Designing a nanobody against a glutaredoxin-like protein

The target is a glutaredoxin-like protein from sordariomyceta: MRASSHLLQQACRITLFTRENCGLCTRAKSALSAVWDSRPFEYREVDIVKPEARRWRDLYDFDVPVAHISKTGAPEEDPKLASAAVKLMHRFTPEDVKAKMDAVEATPLKP

The starting nanobody, numbered sequentially along its chain, is: EVQLVESGGGLVQAGGSLRLSCVASGIDSGLDFVAWYRQPPGNERDWVATIKNDKTAYADSVKGRFTVSRDNAKNTLYLQMNSLEPEDTATYYCWDYERNIWGQGTLVTVSS

Predicted structure:
């Protein structure tokens, strides 16, 4: 008996905080694209320049690209909780991303 | 300039089927890395399915019922939705990874 297909493990969500005209951001998107090829995830992108992203810009304006890694069922990203988020910043490789995905998938919800 | 336009949404009874289309205009190359998302009324936008080149992935809630596909000659992304359930009610959006653009959405309502 295969494990029931509707009980597949929770996929990760990766939220990339980025801006235009950012070479490191372009490289980060390349790394995430490479990860997707072997290990699909839900993807979200936040353009920190947009007005609705003001709180994120206050946090990450000088740090993009920043990637938050969470479970697909996790609550929406909240700037007030950013310090506790599982994240990668500035430069990261596909291997770095997979390691964070492993950590997130292995961690149960905190009480 | 580059636009994604979804169509094919509507009202359907539970157990029914719909096929959604997402047509890209203003683009010279095909859609390489594209996805469907949906936003149920009053809820967050959820991932549904992704296609990159010929590889596909699905959210657990739609696996086995939905099929994403692409017609490169028409720059069109499709979502075939079978065995629809009321929980599938949402506005469905297509999205292009490399260009980071969204369509305007097409509403699917599944009645019980």
């Amino acid at each position: 008996m295969r494990a029931s297909s509707h009980l597949l493990q929770q996929a990760c969500r990766i939220t990339l905080f980025t801006r235009e005209n950012c070479g490191l951001c372009t490289r980060a998107k390349s790394a995430l694209s490479a990860v997707w090829d072997s290990r699909p995830f839900e993807y979200r992108e936040v353009d920190i320049v947009k007005p609705e992203a003001r709180r994120w810009r206050d946090l990450y304006d000088f740090d993009v690209p920043v990637a938050h890694i969470s479970k697909t069922g996790a609550p929406e990203e909240d700037p007030k909780l950013a310090s506790a988020a599982v994240k990668l910043m500035h430069r990261f490789t596909p291997e770095d991303v997979k390691a964070k995905m492993d950590a997130v998938e292995a961690t149960p919800l905190k009480p | 300039e580059v636009q994604l336009v979804e169509s094919g949404g509507g009202l359907v009874q539970a157990g029914g089927s719909l096929r959604l289309s997402c047509v890209a205009s203003g683009i010279d190359s095909g859609l390489d890395f594209v996805a469907w998302y949906r936003q149920p009324p009053g809820n967050e936008r959820d991932w549904v399915a992704t296609i990159k080149n010929d590889k596909t992935a699905y959210a657990d809630s739609v696996k086995g019922r939905f099929t994403v596909s692409r017609d490169n000659a028409k720059n069109t992304l499709y979502l075939q939705m079978n065995s629809l359930e009321p929980e599938d009610t949402a506005t469905y959006y297509c999205w292009d990874y490399e260009r980071n653009i969204w369509g305007q959405g097409t509403l699917v309502t599944v009645s019980s």

All structures and binding outcomes here are computed predictions, not measurements.

What happens with Tyr97→Met in the binder's CDR3 loop? Predicted binding is greatly reduced. The tyrosine lies against target Lys29 and Tyr43 and forms backbone hydrogen bonds with Lys29, whereas the methionine variant has no reliable placement on the target. A flexible side chain seems a poor substitute for the aromatic ring.

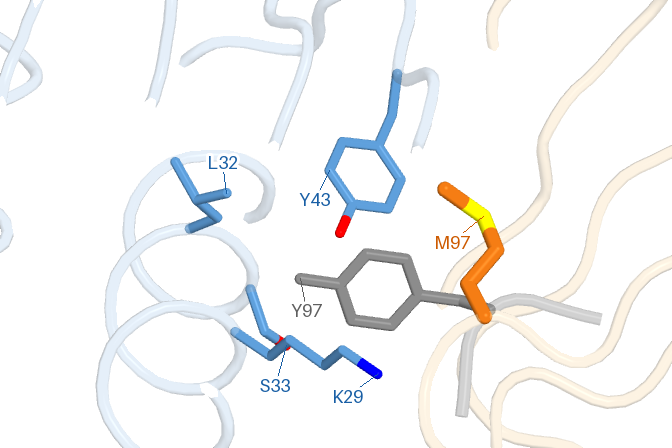
Tyr97→Met near target Lys29 and Tyr43, with the old side chain gray, the new one orange and target residues blue. The close-ups each come from a single predicted structure, whose polar contacts are dashed; the text goes by what most predictions agree on, which may be fewer bonds.

Can Phe33→Ile work in CDR1? Predicted affinity decreases sharply. The phenylalanine rests on Ser33 and Trp36 of a target helix, and with isoleucine no convincing complex emerges. Both residues are hydrophobic, so the ring's shape and reach probably matter.

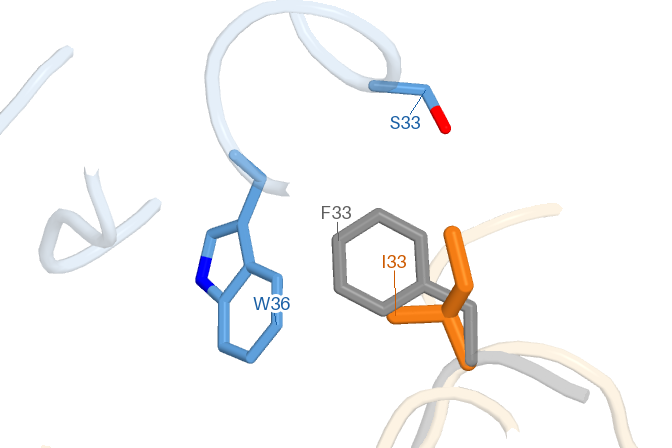
Phe33→Ile, overlaid on the earlier pose, beside target Ser33 and Trp36.

What does the charge reversal Lys52→Asp do in CDR2? It strongly reduces predicted binding. The lysine hydrogen-bonds to target Ser33, leans on Trp36 and forms a salt bridge with Asp37. The variant's pose is uncertain, but aspartate would presumably turn that attraction into repulsion.

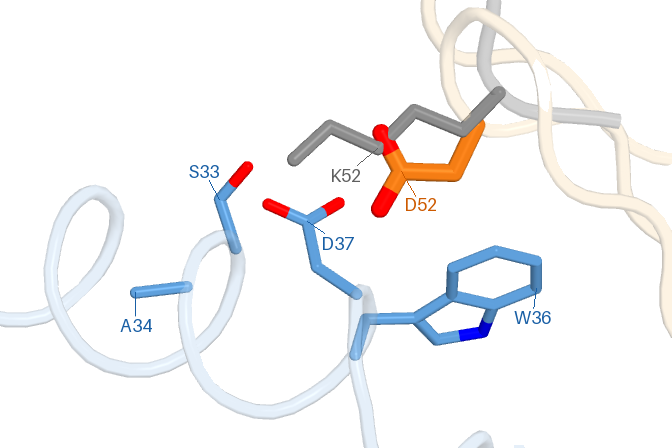
Lys52→Asp, overlaid on the earlier pose, beside target Ser33, Trp36 and Asp37.

How do Lys55→Arg and Ala57→Phe fare together in CDR2? Predicted binding is much reduced. Lys55 touches target Trp36 and hydrogen-bonds to the Asp37 backbone, while arginine here only grazes Asp37. Phe57 keeps alanine's contact with target Trp36 but loses Pro40. The binder shifts, and its Tyr37 loses a hydrogen bond to the target's Tyr43 backbone. Neither change can be blamed alone.

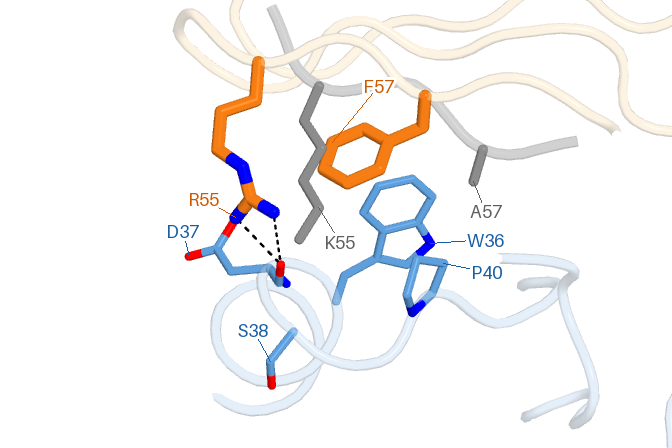
Lys55→Arg and Ala57→Phe near target Trp36, Asp37 and Pro40.

What about Ala57→Leu? Predicted affinity increases, and this variant replaces the starting sequence as the working design. Where alanine meets target Trp36 and Pro40, leucine reaches Ala11, Pro40 and Phe41, probably filling this nonpolar patch better. A close approach between two negative charges, binder Glu44 and target Glu76, also disappears in this model.

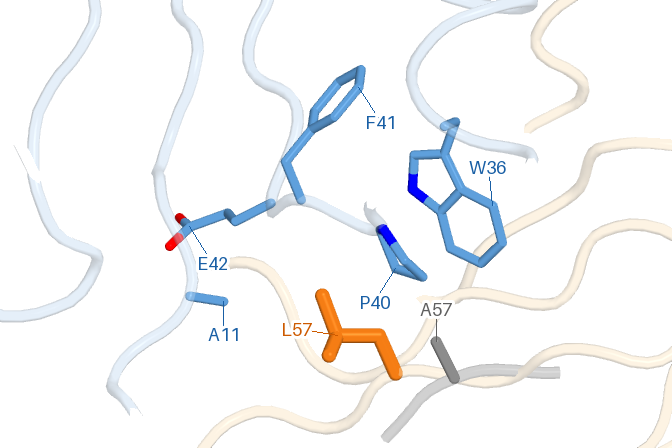
Ala57→Leu among target Ala11, Trp36, Pro40 and Phe41.

With Leu57 in place, what comes of Lys55→Arg plus Asn100→Ser in CDR3? Predicted binding is improved, and both changes join the working design. Arg55 keeps lysine's contacts, adding packing against target Pro40 and a hydrogen bond to the Ser38 backbone. Its guanidinium group offers several donors, which may suit backbone oxygens at the helix end. Ser100 hydrogen-bonds to target Lys29 and Glu45, where asparagine bonds only to Glu45, and binder Trp95 gains contact with Glu45. Either change, or both, could account for the gain.

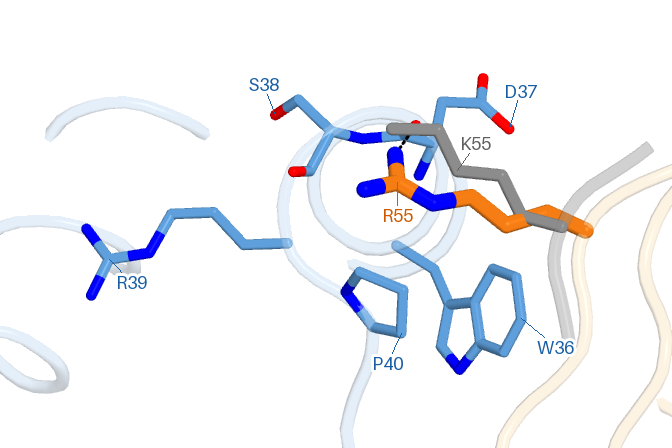
Lys55→Arg beside target Trp36, Asp37, Ser38 and Pro40.

How does the working design respond to Phe33→Ser with Asn53→Tyr in CDR2? Predicted affinity decreases steeply. Asn53 only brushes target Asp37, while Phe33 covers target Ser33 and Trp36, and the variant cannot be placed reliably. Losing the ring is a plausible cause, given the isoleucine result, though tyrosine may contribute.

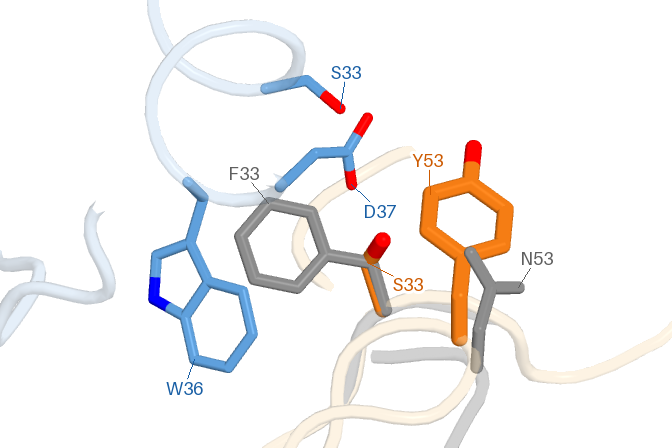
Phe33→Ser and Asn53→Tyr, overlaid on the earlier pose, near target Ser33, Trp36 and Asp37.

What follows from Arg55→His? Predicted binding is greatly reduced. Histidine retains the contact with target Trp36 and the Asp37 backbone bond, but misses Ser38 and Pro40. Farther away, binder Tyr97 trades its hydrogen bonds with target Lys29 for one with Tyr43. The shorter side chain apparently cannot span the helix end as arginine does.

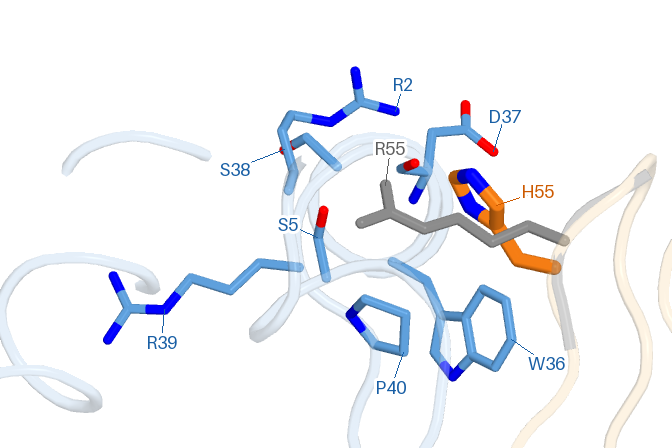
Arg55→His beside target Trp36, Asp37, Ser38 and Pro40.

What if Lys52→Arg is paired with Arg99→Lys in CDR3? There is a large decrease in predicted affinity. Both charges are preserved, yet no dependable pose results. Arg99 has no lasting target contact, so suspicion falls on position 52, where arginine's broader tip may not fit among target Ser33, Trp36 and Asp37. The pairing leaves this unproven.

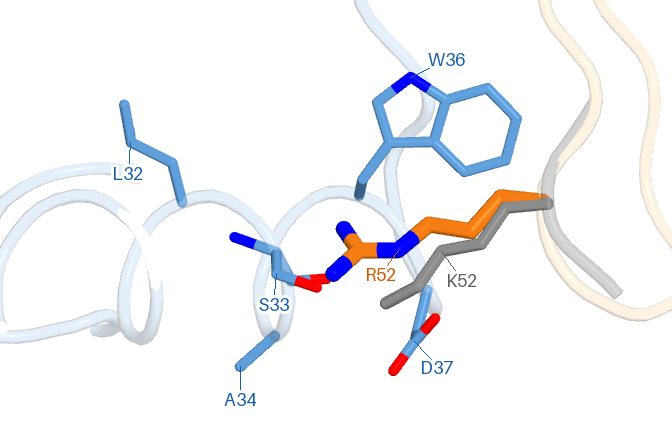
Lys52→Arg, overlaid on the earlier pose, among target Ser33, Trp36 and Asp37.

What is the effect of Ser100→Glu? Predicted binding is sharply reduced. Serine hydrogen-bonds to both members of an oppositely charged target pair, Lys29 and Glu45. Glutamate makes a salt bridge with Lys29 but sits close to the negative Glu45, and binder Trp95 loses its packing on target Tyr43 and Glu45. These costs seem to outweigh the bridge.

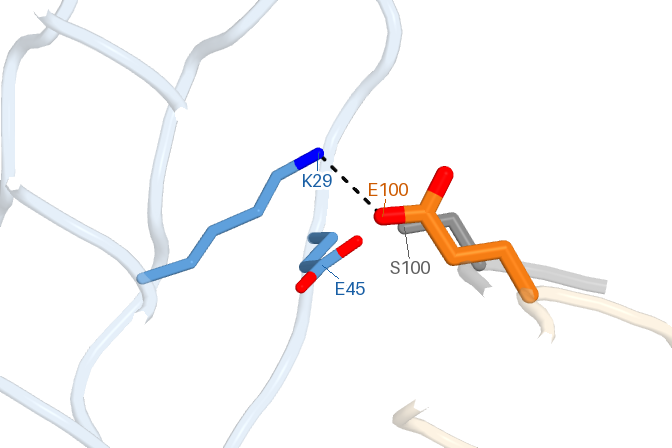
Ser100→Glu with target Lys29 and Glu45.

How does Tyr97→Met behave alongside Ser100→Tyr? Predicted affinity decreases greatly. Met97 touches target Tyr43 but gives up Lys29, and Tyr100 lies against Lys29 without either of serine's hydrogen bonds. A ring at position 100 does not appear to replace the one removed from 97.

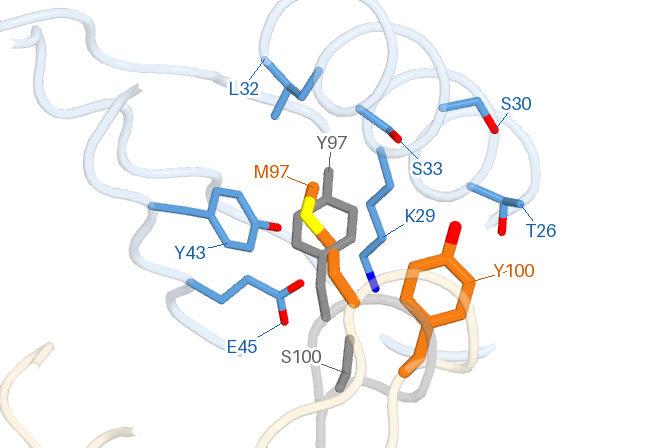
Tyr97→Met and Ser100→Tyr near target Lys29, Tyr43 and Glu45.

Where do Arg55→Leu and Leu57→Asp lead? Predicted binding is heavily reduced. With no trustworthy pose, only the old contacts offer clues. A leucine side chain cannot make arginine's hydrogen bonds to the target's Asp37 and Ser38 backbone, and aspartate would bring charge to the nonpolar Pro40 and Phe41. Either could be costly.

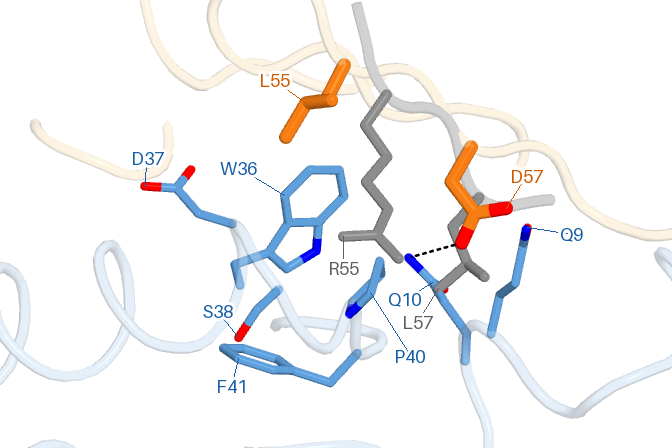
Arg55→Leu and Leu57→Asp near target Asp37, Ser38, Pro40 and Phe41.

What about Thr56→Phe, between those two positions? Predicted affinity decreases by a wide margin. Threonine hardly meets target Trp36, yet the variant has no well-defined position on the target. The contacts do not explain this, though a bulky ring might disturb the shape of CDR2.

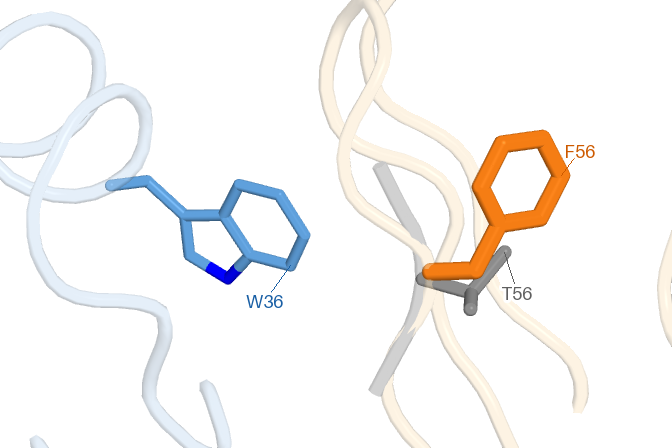
Thr56→Phe, overlaid on the earlier pose, beside target Trp36.

How does Ser100→Trp compare with the working design? Predicted binding is reduced, though less than with glutamate. Tryptophan keeps a hydrogen bond to target Glu45 and spreads over Thr18, Arg19, Lys29 and Asp47. However, the bond to Lys29 goes, and binder Phe33 and Lys52 lose some contacts with the target helix. Extra surface here may come at the expense of fit elsewhere.

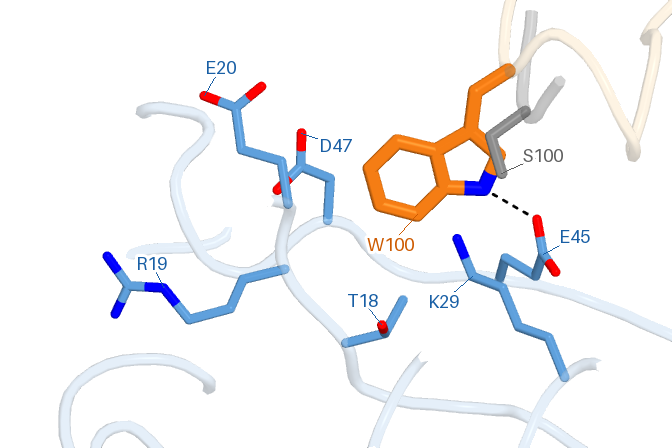
Ser100→Trp among target Thr18, Arg19, Lys29, Glu45 and Asp47.

And a positive charge, through Ser100→Lys? Predicted affinity decreases strongly. Mirroring glutamate, lysine replaces serine's two hydrogen bonds with a salt bridge to target Glu45 and a like-charge approach to Lys29. Binder Phe33 and Lys52 again lose some helix contacts. Either charge seems to meet an unfavorable neighbor here.

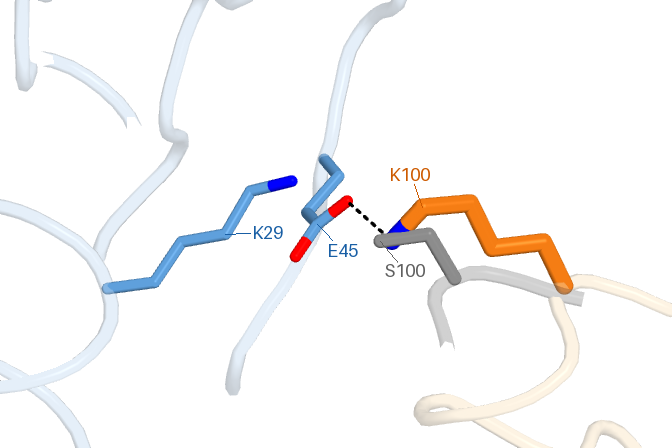
Ser100→Lys with target Lys29 and Glu45.

What does Glu98→Lys do in the same loop? Predicted binding is essentially unchanged, and the working design keeps glutamate. Glu98 merely skims target Lys29 and Ser33, and lysine skims only Lys29. The side chain is probably too peripheral for its charge to matter much.

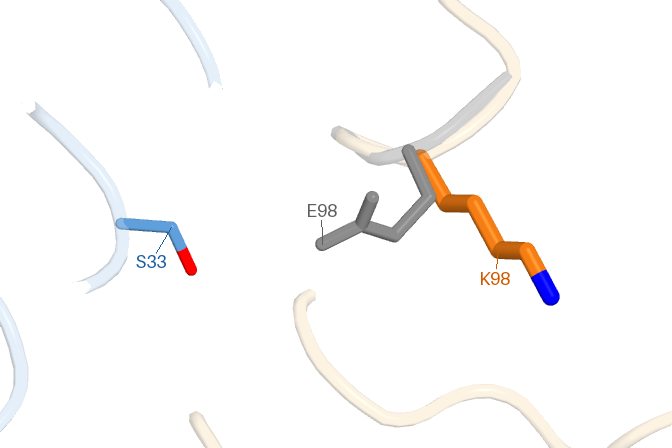
Glu98→Lys near target Ser33.

How does the polar change Tyr97→Gln fare? Predicted affinity decreases. Glutamine still rests on target Tyr43 but loses tyrosine's packing and hydrogen bonds with Lys29. As with methionine, the result suggests that the ring helps hold this part of CDR3 against the helix.

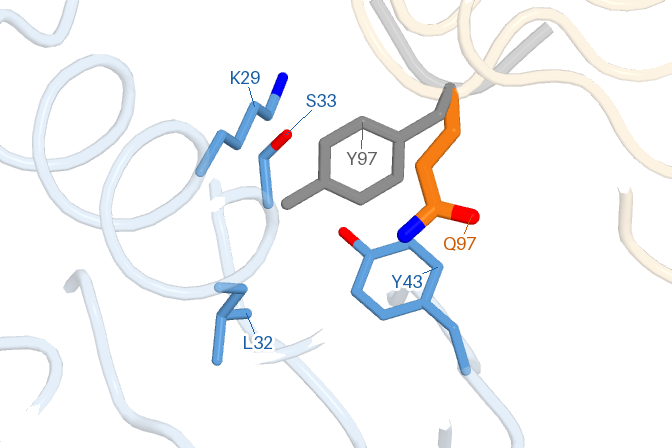
Tyr97→Gln beside target Lys29 and Tyr43.

What happens when Thr50→Trp in CDR2 accompanies Tyr97→Ile? Predicted binding is severely reduced, and no credible arrangement of the complex is found. Thr50 sits against target Trp36, where tryptophan might crowd it, while isoleucine removes the ring that meets target Lys29 and Tyr43. Their separate effects are unknown.

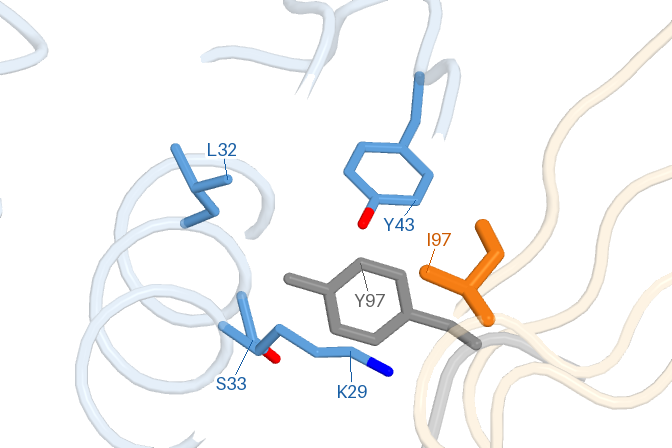
Tyr97→Ile, overlaid on the earlier pose, beside target Lys29 and Tyr43.

The best design overall carries Lys55→Arg, Ala57→Leu and Asn100→Ser. Its predicted binding is greatly improved over the start, and its interface is modelled with confidence.

Its sequence is: EVQLVESGGGLVQAGGSLRLSCVASGIDSGLDFVAWYRQPPGNERDWVATIKNDRTLYADSVKGRFTVSRDNAKNTLYLQMNSLEPEDTATYYCWDYERSIWGQGTLVTVSS

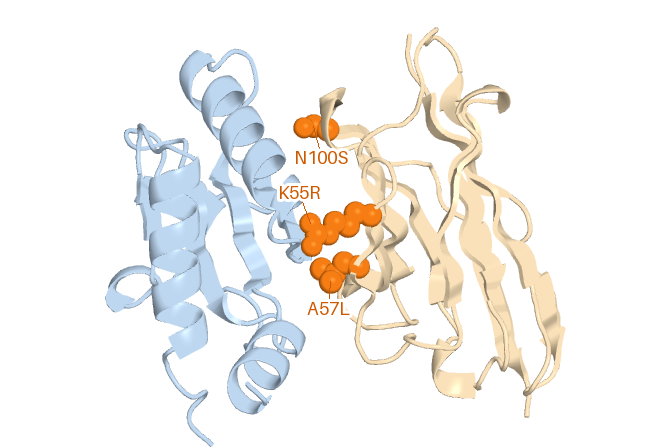
The final complex, with the target pale blue, the binder pale orange and the changed side chains Arg55, Leu57 and Ser100 as orange spheres.

What, then, does this target want from a binder? Along the target helix bearing Ser33, Trp36 and Asp37, the predictions favor an aromatic ring at binder position 33 and a lysine at 52, with Thr50 alongside. Around the helix end, they favor binder Arg55 donating hydrogen bonds to the target backbone, together with a medium-sized hydrophobic residue, Leu57, against target Pro40 and Phe41.

On the neighboring target strand, binder Tyr37, Trp47 and Trp95 supply contacts, although no variant tests them. The predictions favor binder Tyr97 spanning target Lys29 and Tyr43, and a small, neutral hydrogen-bonding residue at 100 between target Lys29 and Glu45. They argue against removing the rings at binder positions 33 and 97, reversing the charge at 52, shortening Arg55, putting a bulky ring at 56, or placing charge or bulk at 100.